Engineer: What is the target, and where does the binder sit?

Analyst: It is bacterial PurS, a subunit of phosphoribosylformylglycinamidine synthase. The binder, a nanobody, is modelled against a helix, the neighbouring strands and nearby loops. All structures and effects on binding here come from computation, not experiment.

Engineer: The target sequence is: MAPTSSSKVKVHVFLKPGVLDVQGKAVEGALQGLGWSGVSNARVGKLIEFDLDGAEDPQGEAKKMCEQLLANTVIESYRIEAA

The starting nanobody, numbered sequentially rather than by an antibody scheme, is: QVQLQESGGGLVQAGGSLRLSCAASGNVRSILTVGWYRQAPGKERELVASIASDGYTKYADSVKGRFTISRDNAKNTVYLQMNSLKPEDTAVYYCAASKYMLPYDEELGEDDYDYWGQGTQVTVSS

A model of the two together, with the target as the first chain:
């Protein structure tokens, strides 16, 4: 009996270099409009966190989840953290 | 919190072989990917090979088929076996470690590696 395999998974998902970041451009413009005229190259990504029970290799399972769902690997990169 | 120590560099004739070692100590549980970089004189540092904790490996095109990265978990050591060495392989080789898992279809960026060794010189003579 070894149900001690509850792990937290943290995945960062963000646009690849060179991909236009529409949300980043919107944030950049809004900040400039509020008076932060020195803001440029704003980028917006996601942090996805969850608990994963029963996995021998939680970070390896998270890699599969990224490839199937959590990231669109054509335009996004992902980074999975160590626990 | 993590220390990396390279060894195994040296002088070798073209066509020869060398095995580099990267021993990790400290909080080694925080490491999900180990990579080998190299820097030749006057050139930018480049990733040569990387290995993830799940066993997944990647290689630069220039070394594919000649170099093999591997890991011995009992010793917390990553190896780079370098066969069929060419003068173009002459460089300082650095071991680097990352808290991030190596993804399938792209390399980790150099900035994703948190810990670096001091480097070991490899010189391939013709």
């Amino acid at each position: 009996m070894a149900p001690t395999s509850s792990s937290k998974v943290k995945v960062h998902v963000f646009l690849k270099p060179g991909v236009l970041d529409v949300q980043g451009k919107a944030v950049e413009g809004a900040l400039q409009g509020l008076g932060w005229s020195g803001v440029s190259n704003a980028r917006v990504g996601k942090l996805i966190e969850f608990d994963l029970d029963g996995a021998e290799d939680p970070q390896g399972e998270a890699k599969k989840m990224c490839e199937q769902l959590l990231a669109n690997t054509v335009i996004e990169s992902y980074r999975i953290e160590a626990a | 919190q993590v220390q990396l120590q390279e060894s195994g560099g040296g002088l070798v004739q073209a066509g020869g072989s060398l095995r580099l070692s990267c021993a990790a100590s400290g909080n080694v549980r925080s490491i999900l990917t180990v990579g080998w970089y190299r820097q030749a004189p006057g050139k930018e540092r480049e990733l040569v090979a990387s290995i993830a904790s799940d066993g997944y490996t990647k290689y630069a095109d220039s070394v594919k088929g000649r170099f093999t990265i591997s890991r011995d978990n009992a010793k917390n050591t990553v190896y780079l076996q370098m066969n069929s060495l060419k003068p173009e392989d002459t460089a300082v080789y650095y071991c680097a470690a990352s808290k991030y898992m190596l993804p399938y279809d792209e390399e980790l960026g150099e900035d994703d590696y948190d810990y670096w060794g001091q480097g070991t010189q490899v010189t391939v003579s013709s």

In the binder's CDR3, Y100 rests against the target's R79 and E81. Would Y100→R leave binding unaffected?

Analyst: No, predicted binding drops sharply, and no reliable pose emerges. Arginine probably loses the ring's packing and brings positive charge too near R79.

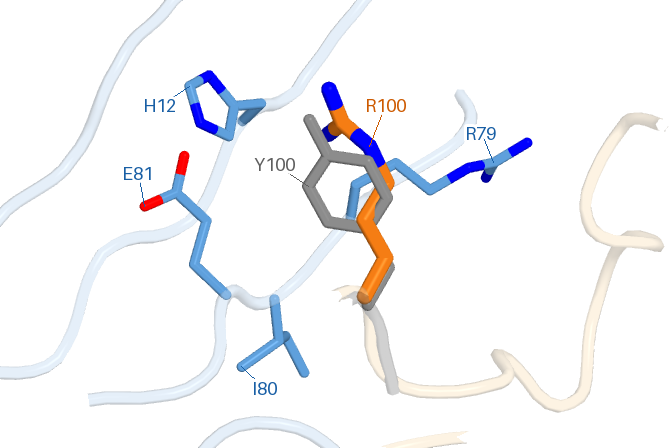
Y100→R overlaid on the earlier pose near H12, R79, I80 and E81, with the old side chain gray, the new orange and target residues blue. In every panel, a dashed line is a polar contact in that particular model; some don't hold up in repeat predictions, and the text doesn't count them.

Engineer: M101 packs against target Q59, K63 and I80, with a backbone hydrogen bond to I80. Is M101→Q favourable?

Analyst: No, it is predicted to be unfavourable, and the pose is uncertain. A polar amide may suit this spot less than methionine's flexible, nonpolar chain.

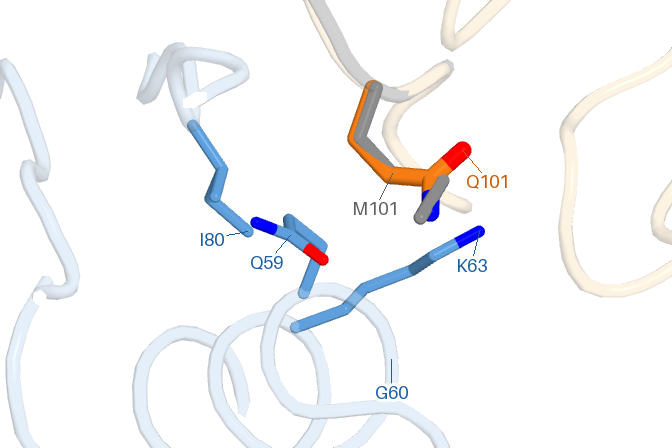
M101→Q with target Q59, G60, K63 and I80.

Engineer: K99 makes a backbone hydrogen bond with target A82. Say whether K99→L raises binding.

Analyst: It lowers predicted binding, leaving no dependable pose. Leucine has the same backbone groups, so the side chain presumably matters, perhaps through its charge near target E81.

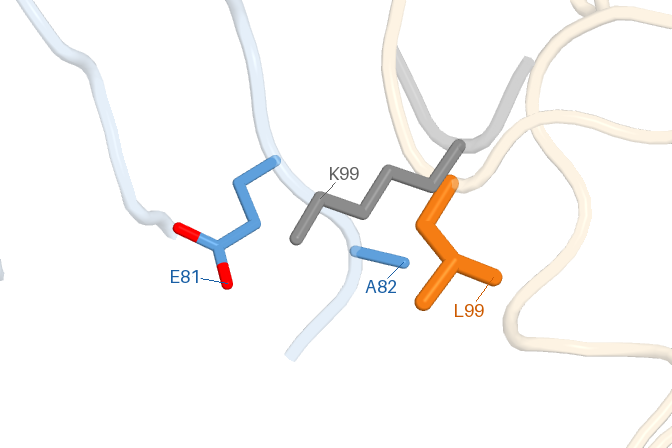
K99→L with target E81 and A82.

Engineer: L108 lies against target R79. Would one expect L108→N to bind less well than the parent sequence?

Analyst: Yes, it is predicted to bind less well, and the binder's placement is unclear. Leucine may cover the arginine's hydrocarbon stem in a way asparagine cannot.

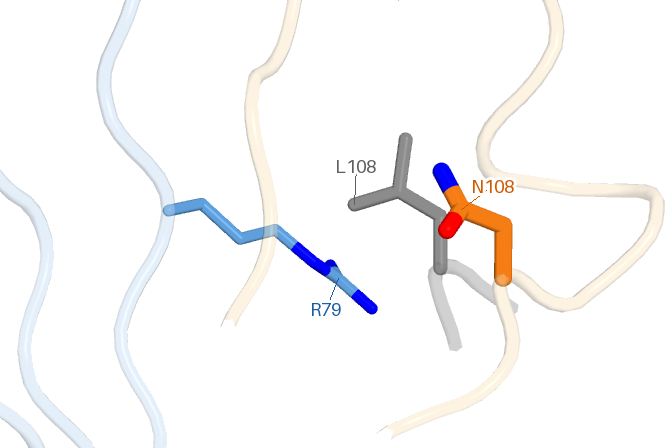
L108→N with target R79.

Engineer: G109 only grazes target R79. Does G109→L weaken or strengthen the association?

Analyst: It strengthens it in the prediction, and this candidate becomes the parent sequence. L109 makes no lasting target contact. However, binder K99 now packs and forms a salt bridge with E81, and CDR1's L32 reaches I80. Meanwhile R79 loses its salt bridge to E106 and its packing with L108. Replacing flexible glycine may reshape the loop.

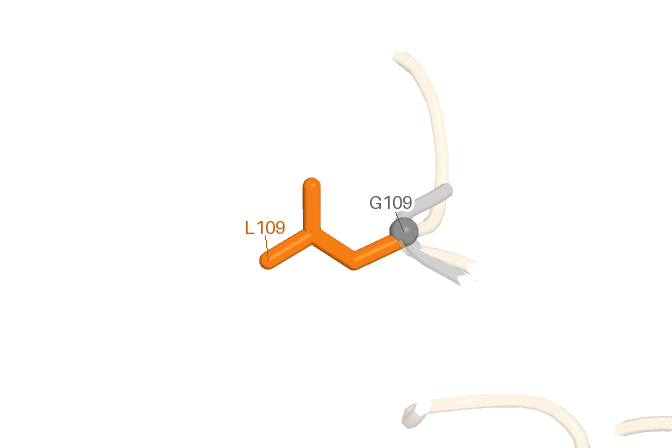
G109→L, with the old binder overlaid on the new pose.

Engineer: L102 now leans on target R79, and its backbone hydrogen-bonds to K63. Say we make L102→G: gain, loss or no real change?

Analyst: A predicted gain, carried forward. G102 merely brushes K63 and Y78, but binder L108 and D112 pack against R79, and E106 pairs with K16. Removing bulk may let the loop settle around R79.

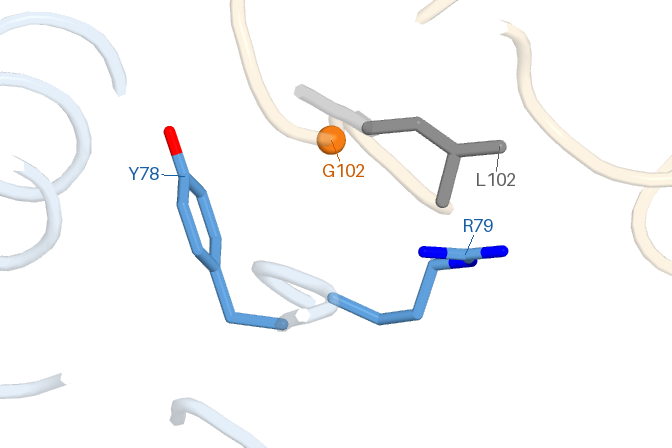
L102→G with target Y78 and R79.

Engineer: Y104 lies against K63 and E67 on the target helix. Would Y104→D leave binding unchanged?

Analyst: No, predicted binding rises, and the substitution stays. D104 still packs against K63 and adds a salt bridge to it. A short polar group seems to suit that lysine better than a large ring.

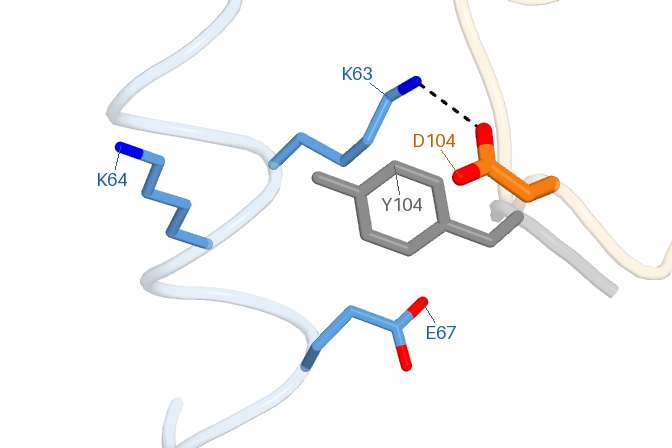
Y104→D with target K63, K64 and E67.

Engineer: In CDR1, R29 hardly reaches target A82. Is R29→H favourable?

Analyst: It is predicted to be neutral, so the parent sequence stands. H29 is just as peripheral, which probably explains the result, although binder D112 stops packing against R79.

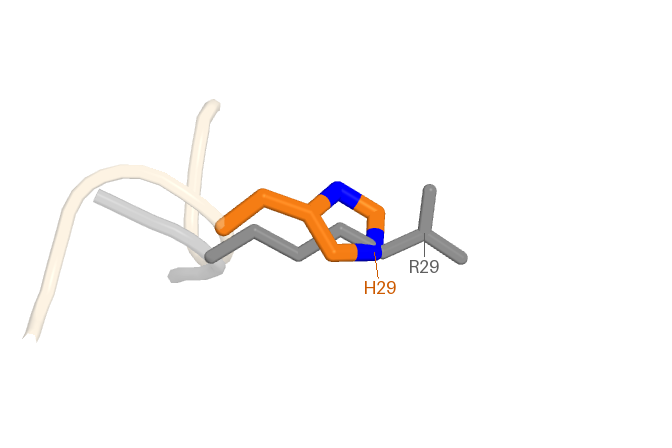
R29→H, with no target residue close enough to draw.

Engineer: L108 is back against target R79. Say whether L108→I raises binding.

Analyst: It doesn't; predicted binding falls. I108 has no steady hold on the target, and both the E106–K16 salt bridge and D112's packing on R79 disappear. Isoleucine is similarly nonpolar but branches nearer the backbone, so shape appears to matter.

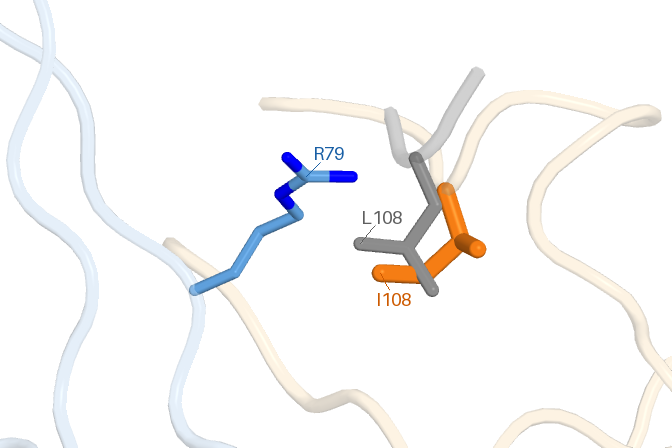
L108→I with target R79.

Engineer: P103 sits against target Y78. Is the P103→L candidate predicted to bind less well than the parent sequence?

Analyst: Yes, its predicted binding is far weaker. L103 reaches T73 and S77 as well as Y78, while D112 loses its packing on R79. The wider contact apparently cannot replace proline's restraint on the loop.

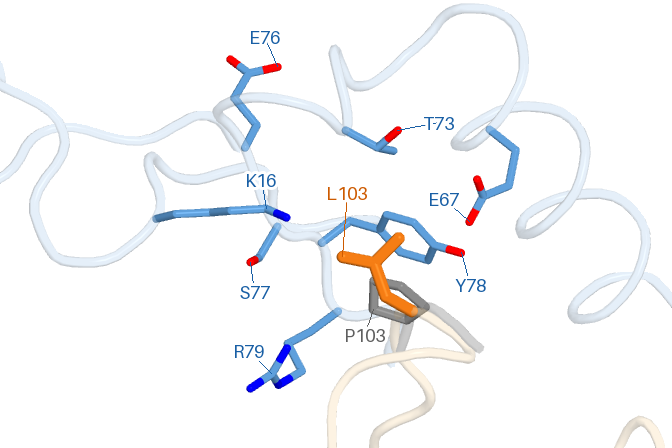
P103→L with target K16, E67, T73 and E76 through R79.

Engineer: CDR1's S30 skims target A82. Does S30→A weaken or strengthen the association?

Analyst: Neither, by the prediction, so it is not kept. Alanine skims A82 too, suggesting the hydroxyl contributes little.

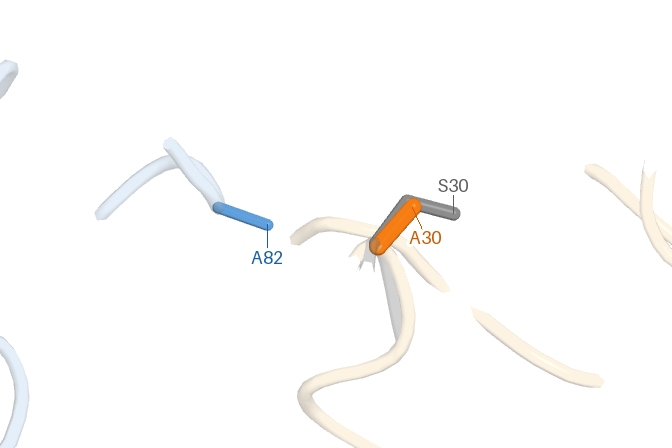
S30→A with target A82.

Engineer: Suppose L108, on target R79, takes the substitution L108→Y. Gain, loss or no real change?

Analyst: A predicted loss. Tyrosine can stack on arginine, but Y108 finds no stable contact, and the K99–E81 salt bridge goes. Leucine seems to fit better than any of these replacements.

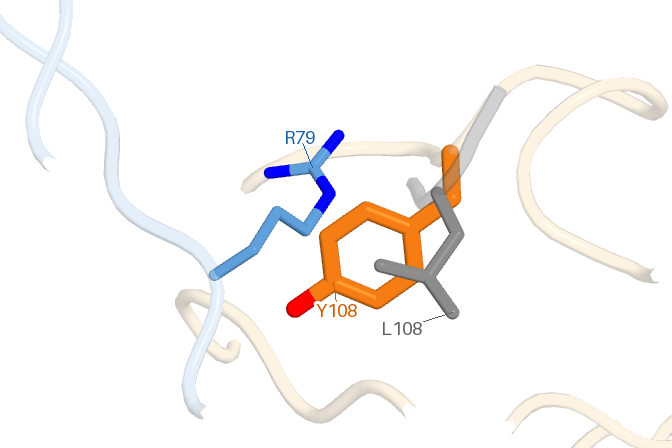
L108→Y with target R79.

Engineer: K99 now has packing and a salt bridge with target E81, besides its backbone bond to A82. Is binding indifferent to K99→Q?

Analyst: No, modelled binding drops. Q99 retains only the backbone bond. Together with the leucine result, this suggests that positive charge matters beside E81.

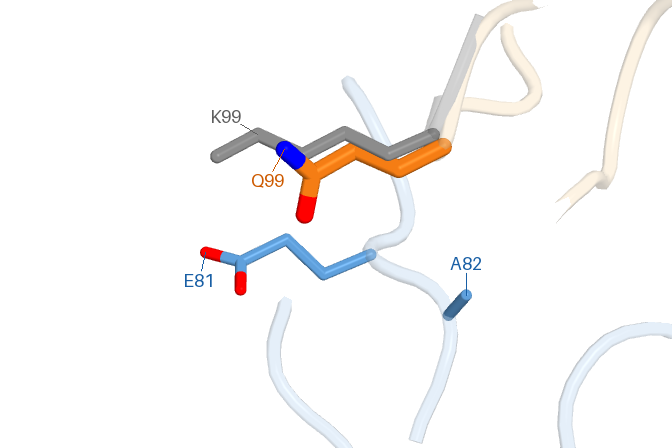
K99→Q with target E81 and A82.

Engineer: In CDR2, Y56 makes glancing contact with target K63. Is Y56→W a favourable change?

Analyst: The prediction is neutral, and tyrosine stays. The larger ring still only grazes K63, so it probably adds little useful surface.

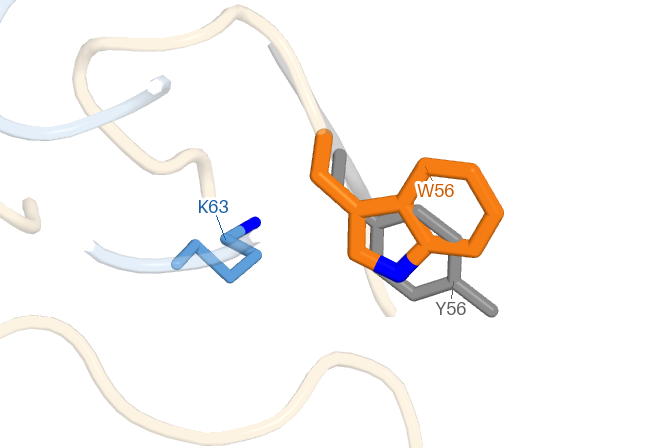
Y56→W with target K63.

Engineer: E106 forms a salt bridge with target K16 and a hydrogen bond with S77. Does E106→K raise binding?

Analyst: No, it lowers predicted binding. K106 holds neither partner, and D112's packing on R79 is lost. The reversed charge is probably repelled by K16 and R79.

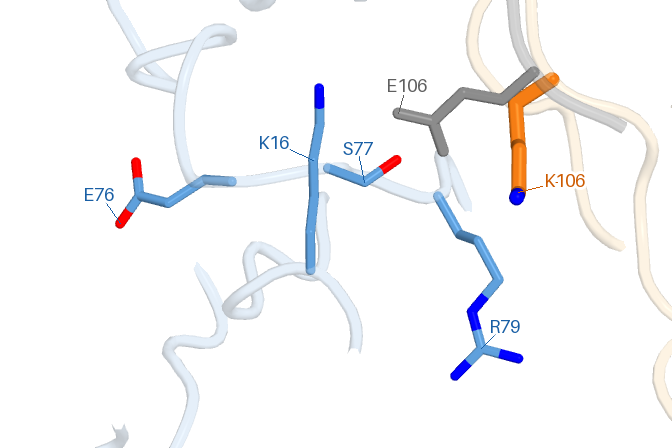
E106→K with target K16, E76, S77 and R79.

Engineer: D104 packs and pairs with target K63. Would one expect D104→N to bind less well?

Analyst: No, comparable binding is expected, and the parent sequence keeps aspartate. N104 hydrogen-bonds to K63, so a small polar partner appears sufficient even without charge.

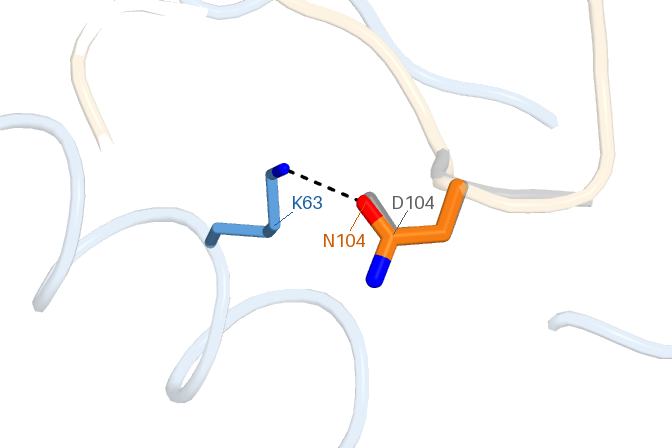
D104→N with target K63.

Engineer: S30 still barely meets target A82. Does S30→Y strengthen or weaken the association?

Analyst: It does neither in the prediction, and serine remains. Y30 packs against A82 and A83, but covering the end of the target chain seems to add little.

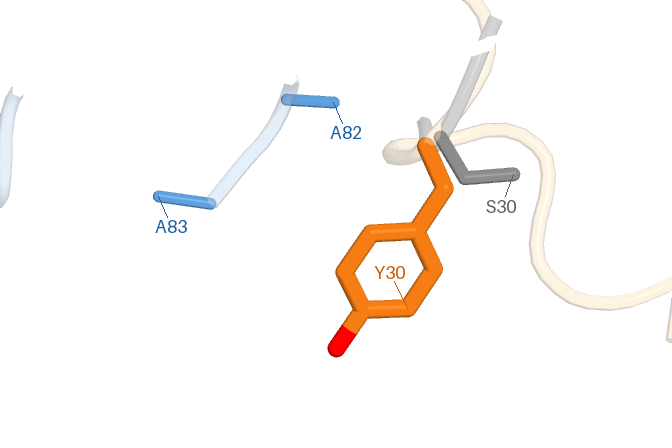
S30→Y with target A82 and A83.

Engineer: M101 lies against target Q59 and K63, with its backbone bonded to I80. Say we make M101→Y: gain, loss or no real change?

Analyst: A large predicted loss. Y101 keeps those contacts, while binder L32 loses its packing on I80. The contacts hardly explain so big a drop, though the rigid ring may crowd the site.

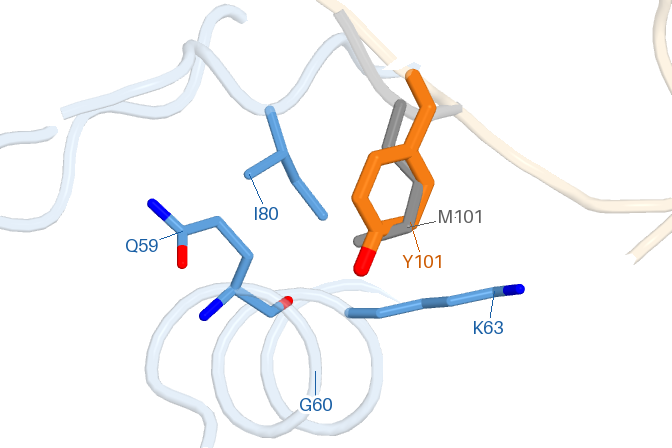
M101→Y with target Q59, G60, K63 and I80.

Engineer: Which candidate is best overall?

Analyst: The one combining G109→L, L102→G and Y104→D. Its predicted binding is far better than the starting design's, with moderate confidence in the interface.

Its sequence is: QVQLQESGGGLVQAGGSLRLSCAASGNVRSILTVGWYRQAPGKERELVASIASDGYTKYADSVKGRFTISRDNAKNTVYLQMNSLKPEDTAVYYCAASKYMGPDDEELLEDDYDYWGQGTQVTVSS

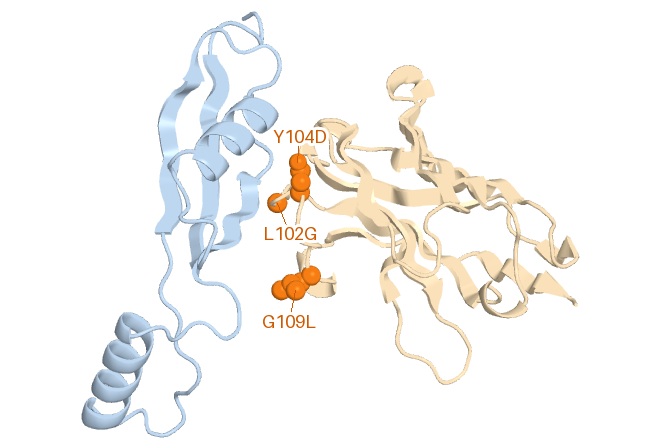
The final complex, with the target pale blue, the binder pale orange and substituted side chains as orange spheres.

Engineer: What does this target want from a binder?

Analyst: The predictions favor a CDR3 whose backbone at 99 and 101 bonds to target A82 and I80. They prefer lysine at 99 for E81, tyrosine at 100 across R79 and E81, and flexible methionine at 101 against Q59 and K63. Proline at 103 suits Y78, and leucine at 108 suits R79.

The target's basic residues take acidic or polar partners: aspartate or asparagine at 104 for K63, and glutamate at 106 for K16. Binder D54 also pairs with K63, D112 pairs with R79, and L32 packs around I80, though these positions are untested. Glycine at 102 and leucine at 109 are favored, probably for loop shape.

The predictions argue against positive charge at 100 or 106, an uncharged residue at 99, an amide or ring at 101, and replacing P103 or L108. The substitutions tried at 29, 30 and 56 make little computed difference, even when they add contact.